Changing an antibody Fv against a Moraxellaceae phospholipid transport protein

The target is the transporter-binding protein of a phospholipid transport system from Moraxellaceae, possibly just one domain of it. The site combines helical surface with an adjoining loop at the end of the chain. Every structure and binding effect described here is inferred by computation, and none is measured.

Target sequence: MSNVATLTMQNTRLHLGGVVHFDNAEKVCQDGLELLKKSPNPLIVDMQALESSSSVVIAILLRWMRAANQAQQRLCIANMPDKLRAIVRVSGLTDAFSEVD

Starting Fv: VH: DVQLQESGPSLVKPSQTLSLTCSVTGDSISRGSWSWIRKFPGNRLEYMGFVLSIDFSKYNPSLKSRISITRDTSKNQYYLDLNSVTTEDTATYYCANGNMEYWGQGTLVTVSA VL: DIVLTQSPATLSVTPGNSVSLSCRASQSVSDGLHWYQQKSHESPRLLIKYATELVSGIPSRFSGSGSGTDFTLSINSVETEDFGMYFCQQSRIQPRTFGGGTKLEIK

Modelled complex:
């Protein structure tokens, strides 16, 4: 299993890919916070390449959303995996994340 | 078991601020999403907004300029402030968790001179 | 805002009969439609989530169907405890909105 997460700004979207778990979560989170400073509005986080779905991803997204809001920036999600969406629903966070194509 | 309880005044004068508290037991408001909903006379329900475990709130656009939802994790409470009320804000106010499965008992607030 | 239109406004039924309540959305809400019961002097009670998922502790005589814009709550063999108001609520498109309700009353 890959221990690698990727985070790249491409085509005005922040692409989150690979495997995010507790060992790399803080670095992924901090890298995303830095990229937010240069990001368009709205910032679209694209998850098509994401290979893992867990509550740690939700925690990262919440931290990014807070930072975006403080910067008057809107954060939207593209290509949310069905498994992650199910976790969002069980957690009562459906309203927190706006989904786009 | 998660339990929510609204508290606050039952009578508020026009132009004042309506302030309510939701006290939560059986779960921590440091996680998830926490909502306010109101029911007008005539059985019309309106979702007012929510606050997240992070310092983030979002409101129904119809109330955006008048509404504030905040929290105090040390007390496990969250709050509704609705500014500049009119008689049209008379309603039963409910707090609820993020998936709206657990609701408080509701508190009737009457706005009257 | 998404308008949810519930019909009929009032439904009179003899206990033991089955009924269906309609909720129609002004645009697609996918499966993001939920059903609540509210009896006099009580808080709303979630019955069905995500169109078809029966909530734990809710009697199996309740069921939900539909997706997109057309949703139905069915009650097989209505019992006297079932009388009250029923609301649909959508969570797909912010802000969350509620239908106007259907009153289920004894015939």
């Amino acid at each position: 299993m890959s221990n690698v997460a990727t985070l790249t700004m491409q085509n005005t979207r922040l692409h989150l890919g690979g495997v995010v778990h507790f060992d790399n979560a803080e670095k992924v989170c901090q890298d995303g916070l830095e990229l937010l400073k240069k990001s368009p509005n709205p910032l679209i986080v694209d998850m098509q390449a994401l290979e893992s779905s867990s509550s740690v991803v939700i925690a990262i997204l919440l931290r990014w959303m807070r930072a975006a809001n403080q910067a008057q920036q809107r954060l939207c999600i593209a290509n949310m995996p069905d498994k992650l969406r199910a976790i969002v629903r069980v957690s009562g966070l459906t309203d927190a994340f706006s989904e786009v194509d | 078991d998660v339990q929510l309880q609204e508290s606050g005044p039952s009578l508020v004068k026009p132009s004042q601020t309506l302030s309510l508290t939701c006290s939560v037991t059986g779960d921590s408001i440091s996680r998830g999403s926490w909502s306010w909903i109101r029911k007008f006379p005539g059985n019309r329900l309106e979702y007012m907004g929510f606050v997240l475990s992070i310092d983030f709130s979002k409101y129904n656009p119809s109330l955006k300029s008048r509404i504030s939802i905040t929290r105090d994790t040390s007390k496990n409470q969250y709050y509704l402030d609705l500014n500049s009320v009119t008689t049209e804000d008379t309603a039963t106010y409910y707090c609820a968790n993020g998936n709206m499965e657990y609701w408080g008992q509701g508190t009737l607030v009457t706005v009257s001179a | 805002d998404i308008v949810l239109t519930q019909s009929p406004a009032t439904l009179s039924v003899t206990p033991g009969n089955s009924v269906s309540l309609s909720c129609r959305a002004s645009q697609s809400v996918s499966d993001g439609l939920h059903w609540y019961q509210q009896k006099s002097h009580e808080s709303p009670r979630l019955l069905i989530k995500y169109a078809t998922e029966l909530v734990s502790g809710i009697p199996s005589r309740f069921s939900g169907s539909g997706s997109g814009t057309d949703f139905t709550l069915s009650i097989n063999s209505v019992e006297t405890e079932d009388f009250g108001m029923y609301f649909c609520q959508q969570s797909r498109i912010q802000p969350r909105t509620f239908g106007g309700g259907t009153k289920l009353e004894i015939k």

HC and LC mark the binder's heavy and light chain residues, numbered sequentially along each chain. At the start, HC Y47, HC F50, LC Q94 and LC R96 surround target D95. HC L52 lies against target A96, HC I54 against target L62, and HC F56 against target M65 and N69. LC D31 and Y50 meet target R89, while LC R92 pairs with target E99. Each variant is compared with its parent, the best design so far.

How does HC S53Y affect recognition of the target? Predicted recognition improves. The serine, in CDR-H2, has no lasting contact, whereas the tyrosine rests against target L62. Its larger ring probably reaches a hydrophobic patch of helix that serine cannot. This variant becomes the parent.

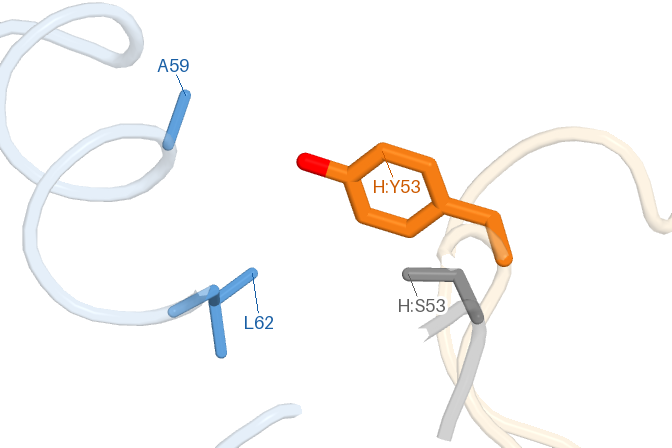
HC S53Y is shown near target A59 and L62, with the old side chain gray, the new one orange and target residues blue. Throughout, dashed lines are the polar contacts of just the one model drawn; a bond that most other predictions lack is treated as absent in the text.

Does the variant with HC S33K and I54Y bind more poorly than the parent? Yes, it is predicted to bind far more poorly. HC S33, in CDR-H1, grazes target G92 and L93, while HC I54 lies against target L62 and hydrogen-bonds through its backbone to target R66. The variant cannot be placed reliably on the target. Either larger side chain might crowd the interface.

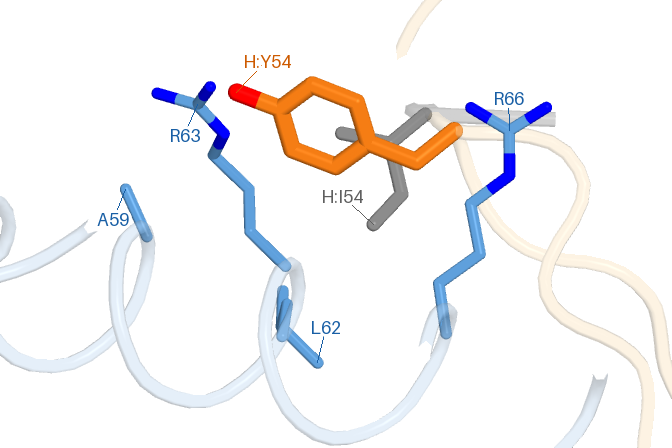
HC I54Y is shown with target A59, L62, R63 and R66.

Is binding weaker or stronger with LC Q94S? It is predicted to be weaker. The glutamine, in CDR-L3, hydrogen-bonds to the backbone of target D95. Serine may struggle to reach that partner from the loop as it sits in this parent, though there is no dependable model of the variant to check.

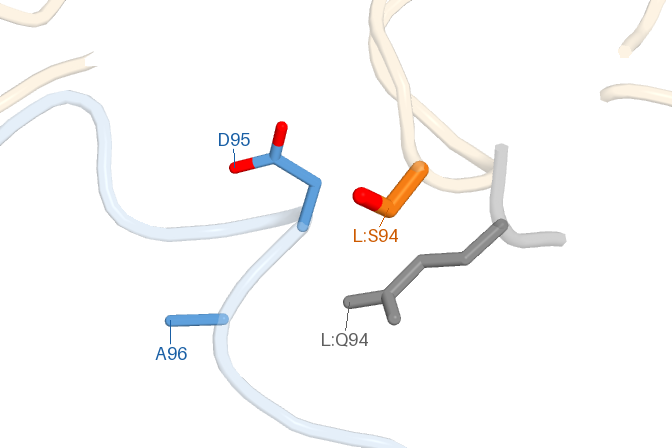
LC Q94S is shown with target D95 and A96.

Do HC Y53V and LC G32S give better affinity than the parent has? No, computed affinity is poorer. Valine removes the ring that meets target L62, and serine adds a side chain at a CDR-L1 position with no stable contact. The new arrangement is uncertain. Losing the ring is a plausible cost, but the light chain change may also matter.

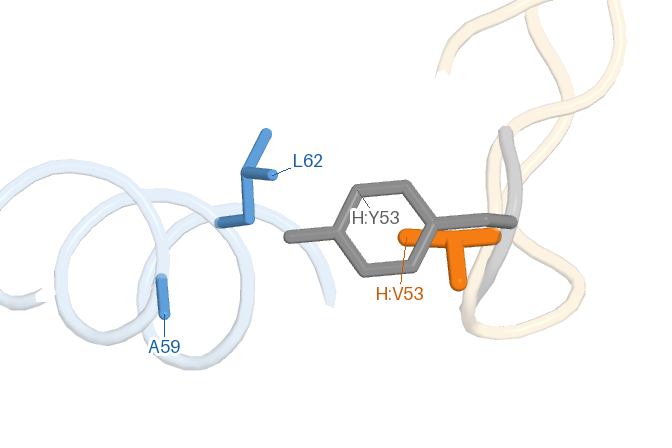
HC Y53V is overlaid on the parent's pose beside target A59 and L62.

What is the expected outcome of HC L52F with LC D31A? Binding is probably much diminished. HC L52 sits at the edge of a hydrophobic cluster formed by target L62, M65, L93 and A96, and LC D31 forms a salt bridge with target R89. No convincing complex emerges. Alanine cannot keep the charge pair and phenylalanine may fit badly, but their effects cannot be separated.

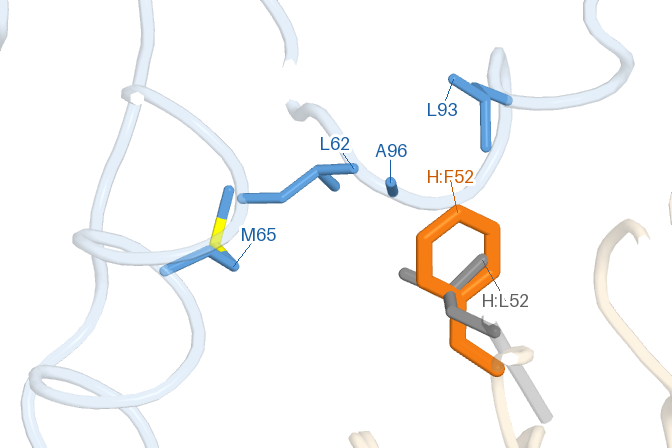
HC L52F is shown with target L62, M65, L93 and A96.

If only variants that improve binding are worth making, does HC L52R qualify? It does not, as predicted binding falls sharply. The leucine's light contacts are all with nonpolar residues. Although the variant's placement is unresolved, a long, charged arginine would probably be hard to accommodate among them.

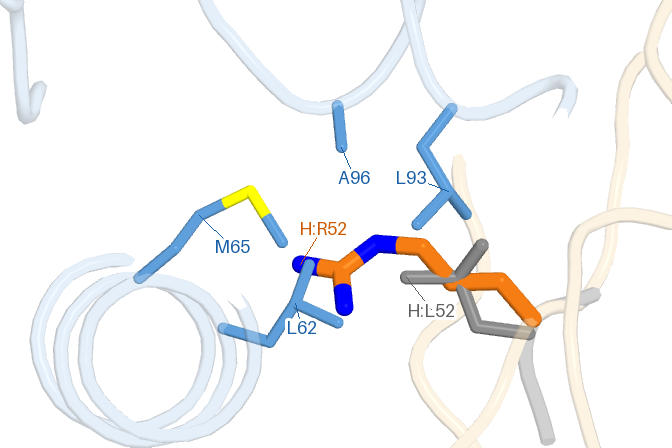
HC L52R is overlaid on the parent's pose among target L62, M65, L93 and A96.

What do HC F50M and D55Y do to recognition? It suffers greatly in the prediction. In the parent's CDR-H2, F50 presses against target D95, and D55 just reaches target R66. The variant gives up both a rigid ring and a negative charge near the arginine. Either loss could matter, and no trustworthy structure distinguishes them.

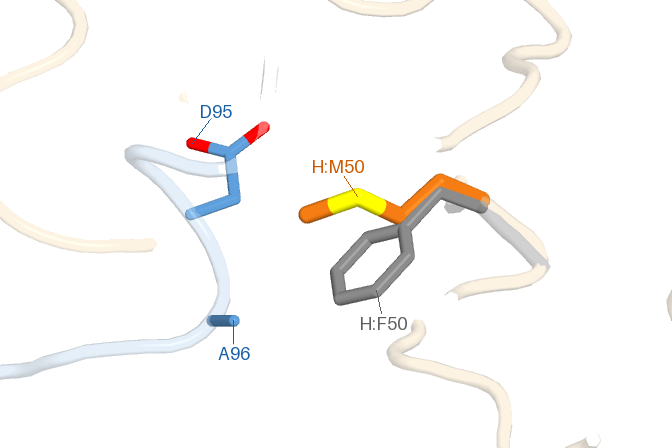
HC F50M is overlaid on the parent's pose beside target D95 and A96.

Does the HC G32S variant bind more poorly than the parent? No, it is predicted to bind more strongly. The CDR-H1 glycine only brushes target S91 and L93, while serine hydrogen-bonds to the backbone of target S91. Neighbouring HC S33 gains a bond to the backbone of target G92, although HC F56 loses its packing against target R66. The added polar contacts seem to outweigh that loss, and the change is carried forward.

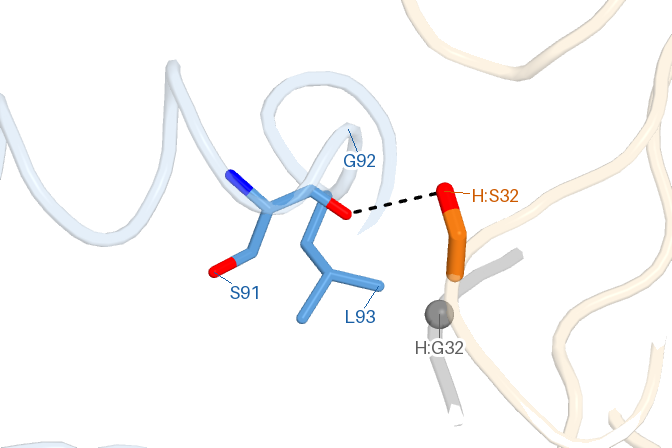
HC G32S is shown with target S91, G92 and L93.

Is binding weaker or stronger with HC F56Y and LC R92S? The prediction is much weaker. HC F56 lies against target M65 and N69, and LC R92 makes a salt bridge with target E99. Tyrosine adds a hydroxyl to the first contact, and serine removes the charge from the second. With no reliable complex, neither can be singled out.

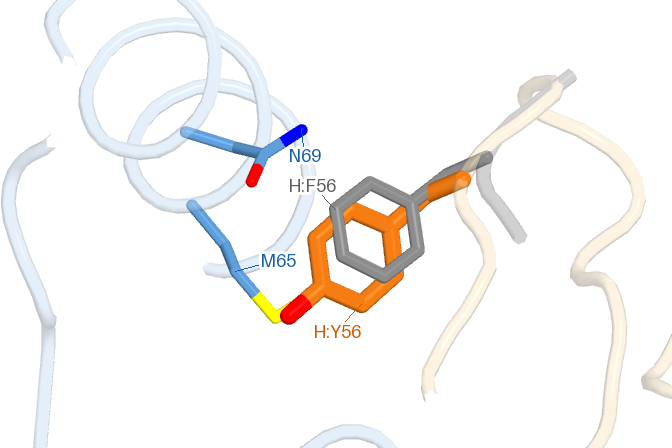
HC F56Y is shown with target M65 and N69.

Do HC F50W and LC Q94K improve on the parent's affinity? No, modelled affinity is far poorer. Both original residues meet target D95, the phenylalanine by packing and the glutamine by bonding to its backbone. A bulkier ring or a new charge could disturb this closely surrounded spot, though the variant's contacts remain unknown.

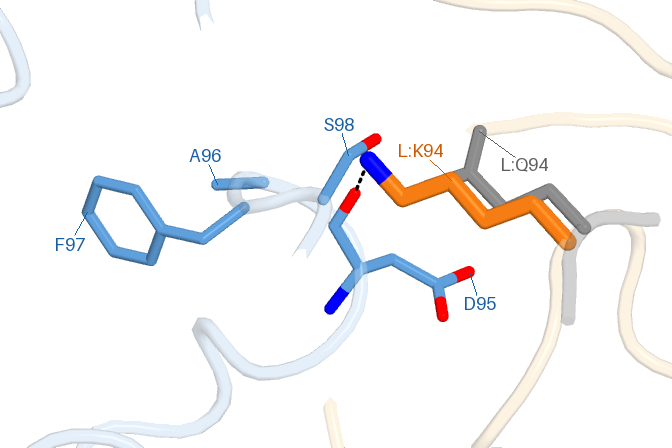
LC Q94K is shown with target D95, A96, F97 and S98.

What should we expect from HC S32E with Y53F? Binding is probably greatly reduced. HC S32 bonds to the backbone of target S91, and HC Y53 now touches both target L62 and L93. The variant has no well-defined placement. Phenylalanine keeps the ring, making the longer, charged glutamate the likelier problem on chemical grounds, but the missing tyrosine hydroxyl cannot be ruled out.

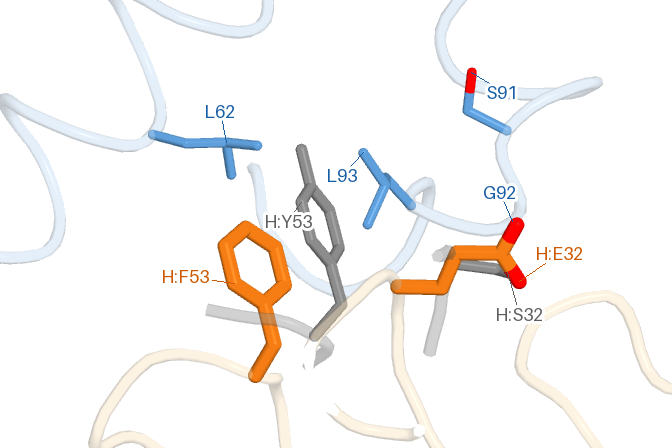
HC Y53F and S32E are shown with target L62, S91, G92 and L93.

Does HC I54L with G98L earn a place among variants that improve binding? No, predicted binding drops steeply. HC I54 contacts target L62 and R66, while HC G98, in CDR-H3, skims target G92. A leucine may be too large for the space beside that glycine. This is tentative, since the changes come together and yield no clear structure.

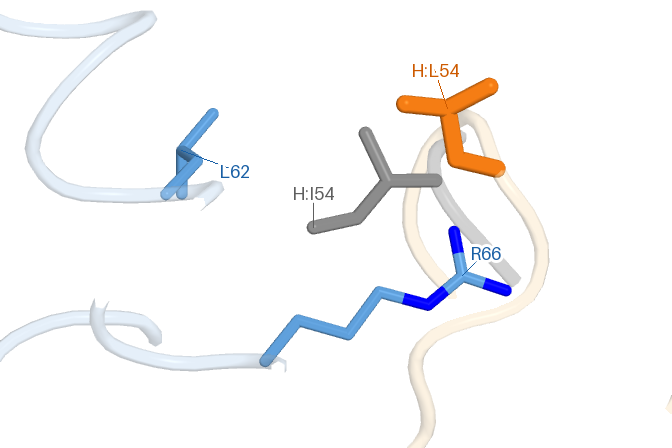
HC I54L is overlaid on the parent's pose beside target L62 and R66.

How does recognition respond to LC R96G? Predicted recognition suffers. The CDR-L3 arginine packs against target D95 and forms a salt bridge with it, while glycine makes no persistent contact. Hydrogen bonds from HC S32 and N99 to the target backbone also disappear. HC F50 and LC Q94 gain contacts with target A96, and LC R92 gains one with target E99, but these apparently fail to compensate.

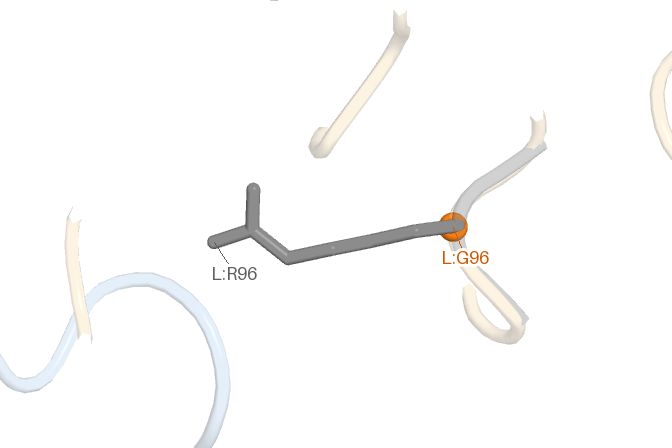
LC R96G is shown with the parent overlaid on the new pose and no target residue near enough to draw.

Does LC Q94S, made in the parent that now carries HC S32, bind more poorly than that parent? Yes, far more poorly according to the prediction. Again the glutamine bonds to the backbone of target D95, and again the serine variant cannot be positioned with confidence. Shorter reach from this loop remains a possible reason.

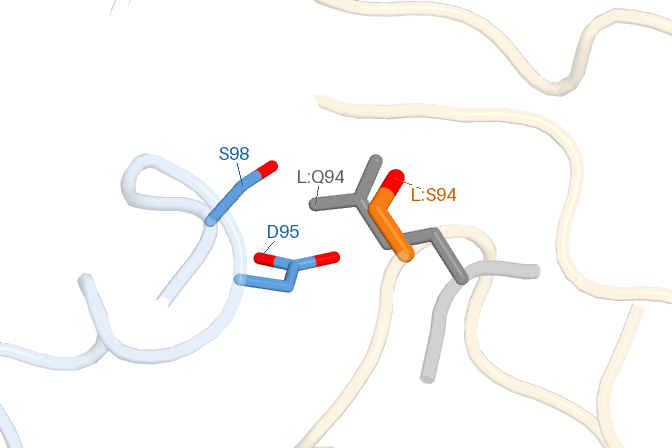
LC Q94S is shown with target D95 and S98.

Is binding weaker or stronger with LC Q94T? It is computed to be much weaker. Threonine can form hydrogen bonds, but it is short and branched, and may not reproduce glutamine's bond to the target D95 backbone in this setting. The modelling leaves its actual contacts unsettled.

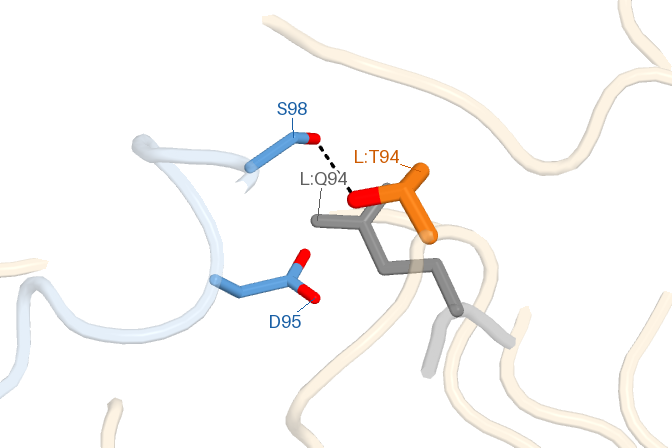
LC Q94T is shown with target D95 and S98.

Do HC I54E and G98S give better affinity than the parent has? Yes, predicted affinity is far better. HC E54 gives up the isoleucine's contacts with target L62 and R66 and makes no steady replacement, while HC S98 settles against target G92, which glycine only grazed. Elsewhere, HC S32 gains packing against target G92, HC L52 against target L93, and HC S33 bonds to target D95. Hydrogen bonds from HC S32, S33 and Y47 to target S91, G92 and D95, respectively, are lost.

The interface seems to fit more snugly around target G92 and L93, perhaps because serine fills a gap too small for leucine. Neither change is tested alone, so neither takes the credit. Both pass into the new parent.

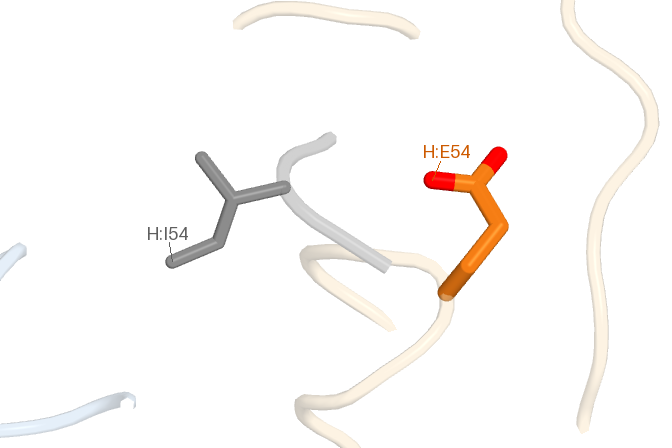
HC I54E is shown with the previous binder overlaid on the new pose and no target residue near enough to draw.

What is the expected outcome of LC Q94S with P95I? Binding is probably improved. LC S94 keeps the hydrogen bond to the backbone of target D95 and adds one from its own backbone to target S98. Neither proline nor isoleucine at LC 95 holds a target contact. LC R92 gains a backbone pairing with target E99, HC S33 packs against target D95, and the HC S57 backbone bonds to target N69, while HC D55 loses contacts with target N69 and Q70.

Replacing the rigid proline may let CDR-L3 bring serine within reach. However, the heavy chain has also changed since Q94S was tried alone, so that explanation is not isolated. Both changes are kept.

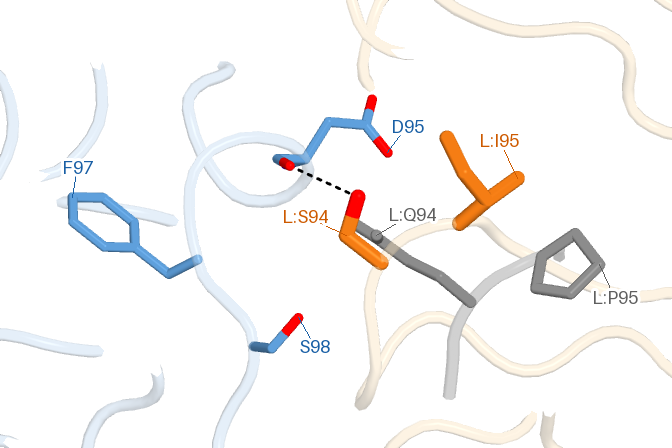
LC Q94S and P95I are shown with target D95, F97 and S98.

On a budget limited to improved binders, does LC R92N qualify? It does not, as predicted binding is about level. Asparagine keeps the hydrogen bonds to the backbone of target E99, but loses arginine's packing there and its salt bridges with target E99 and D101. It also removes a positive charge close to target R85, which may offset those losses. The parent stays.

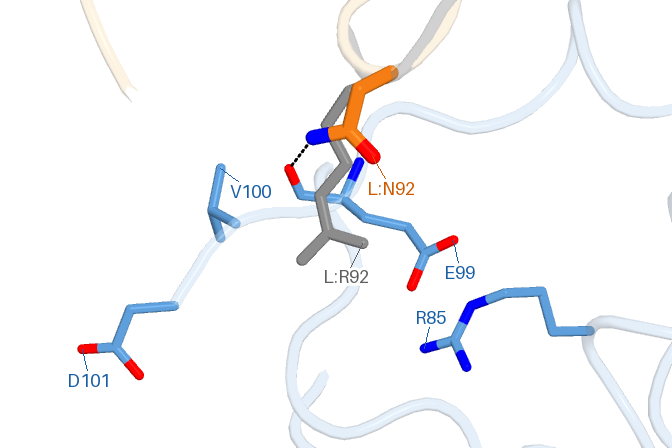
LC R92N is shown with target R85, E99, V100 and D101.

The best design overall carries HC G32S, S53Y, I54E and G98S with LC Q94S and P95I. It is predicted to bind far better than the starting Fv, and its interface is modelled with confidence.

Final Fv: VH: DVQLQESGPSLVKPSQTLSLTCSVTGDSISRSSWSWIRKFPGNRLEYMGFVLYEDFSKYNPSLKSRISITRDTSKNQYYLDLNSVTTEDTATYYCANSNMEYWGQGTLVTVSA VL: DIVLTQSPATLSVTPGNSVSLSCRASQSVSDGLHWYQQKSHESPRLLIKYATELVSGIPSRFSGSGSGTDFTLSINSVETEDFGMYFCQQSRISIRTFGGGTKLEIK

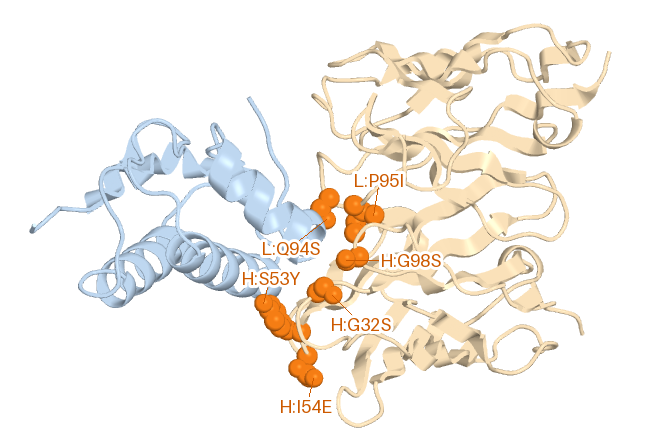
The whole final complex is shown with the target pale blue, the binder pale orange and side chains that differ from the start as orange spheres.

The predictions favor a binder that fits closely around target G92 to D95. Small serines at HC 32, 33 and 98 meet target G92, and leucine at HC 52 covers target L93. Target D95 is held by HC S33, the ring of HC F50 and the positive charge of LC R96. Along the nearby helix, aromatic HC Y53 and F56 supply packing and HC D55 pairs with target R66, while HC 54 need not be hydrophobic. Acidic LC D31 and aromatic LC Y50 engage target R89.

At LC 94, the predictions favor a side chain that can hydrogen-bond to the target D95 backbone, with serine succeeding only alongside LC I95 and the later heavy chain. LC 92 tolerates asparagine, which preserves its backbone bonds. The clearest things to avoid are arginine at HC 52, removing the side chain of LC R96, and shortening LC Q94 alone. Large side chains at HC 32, 33 and 98 also look unfavorable, though that evidence comes only from paired changes.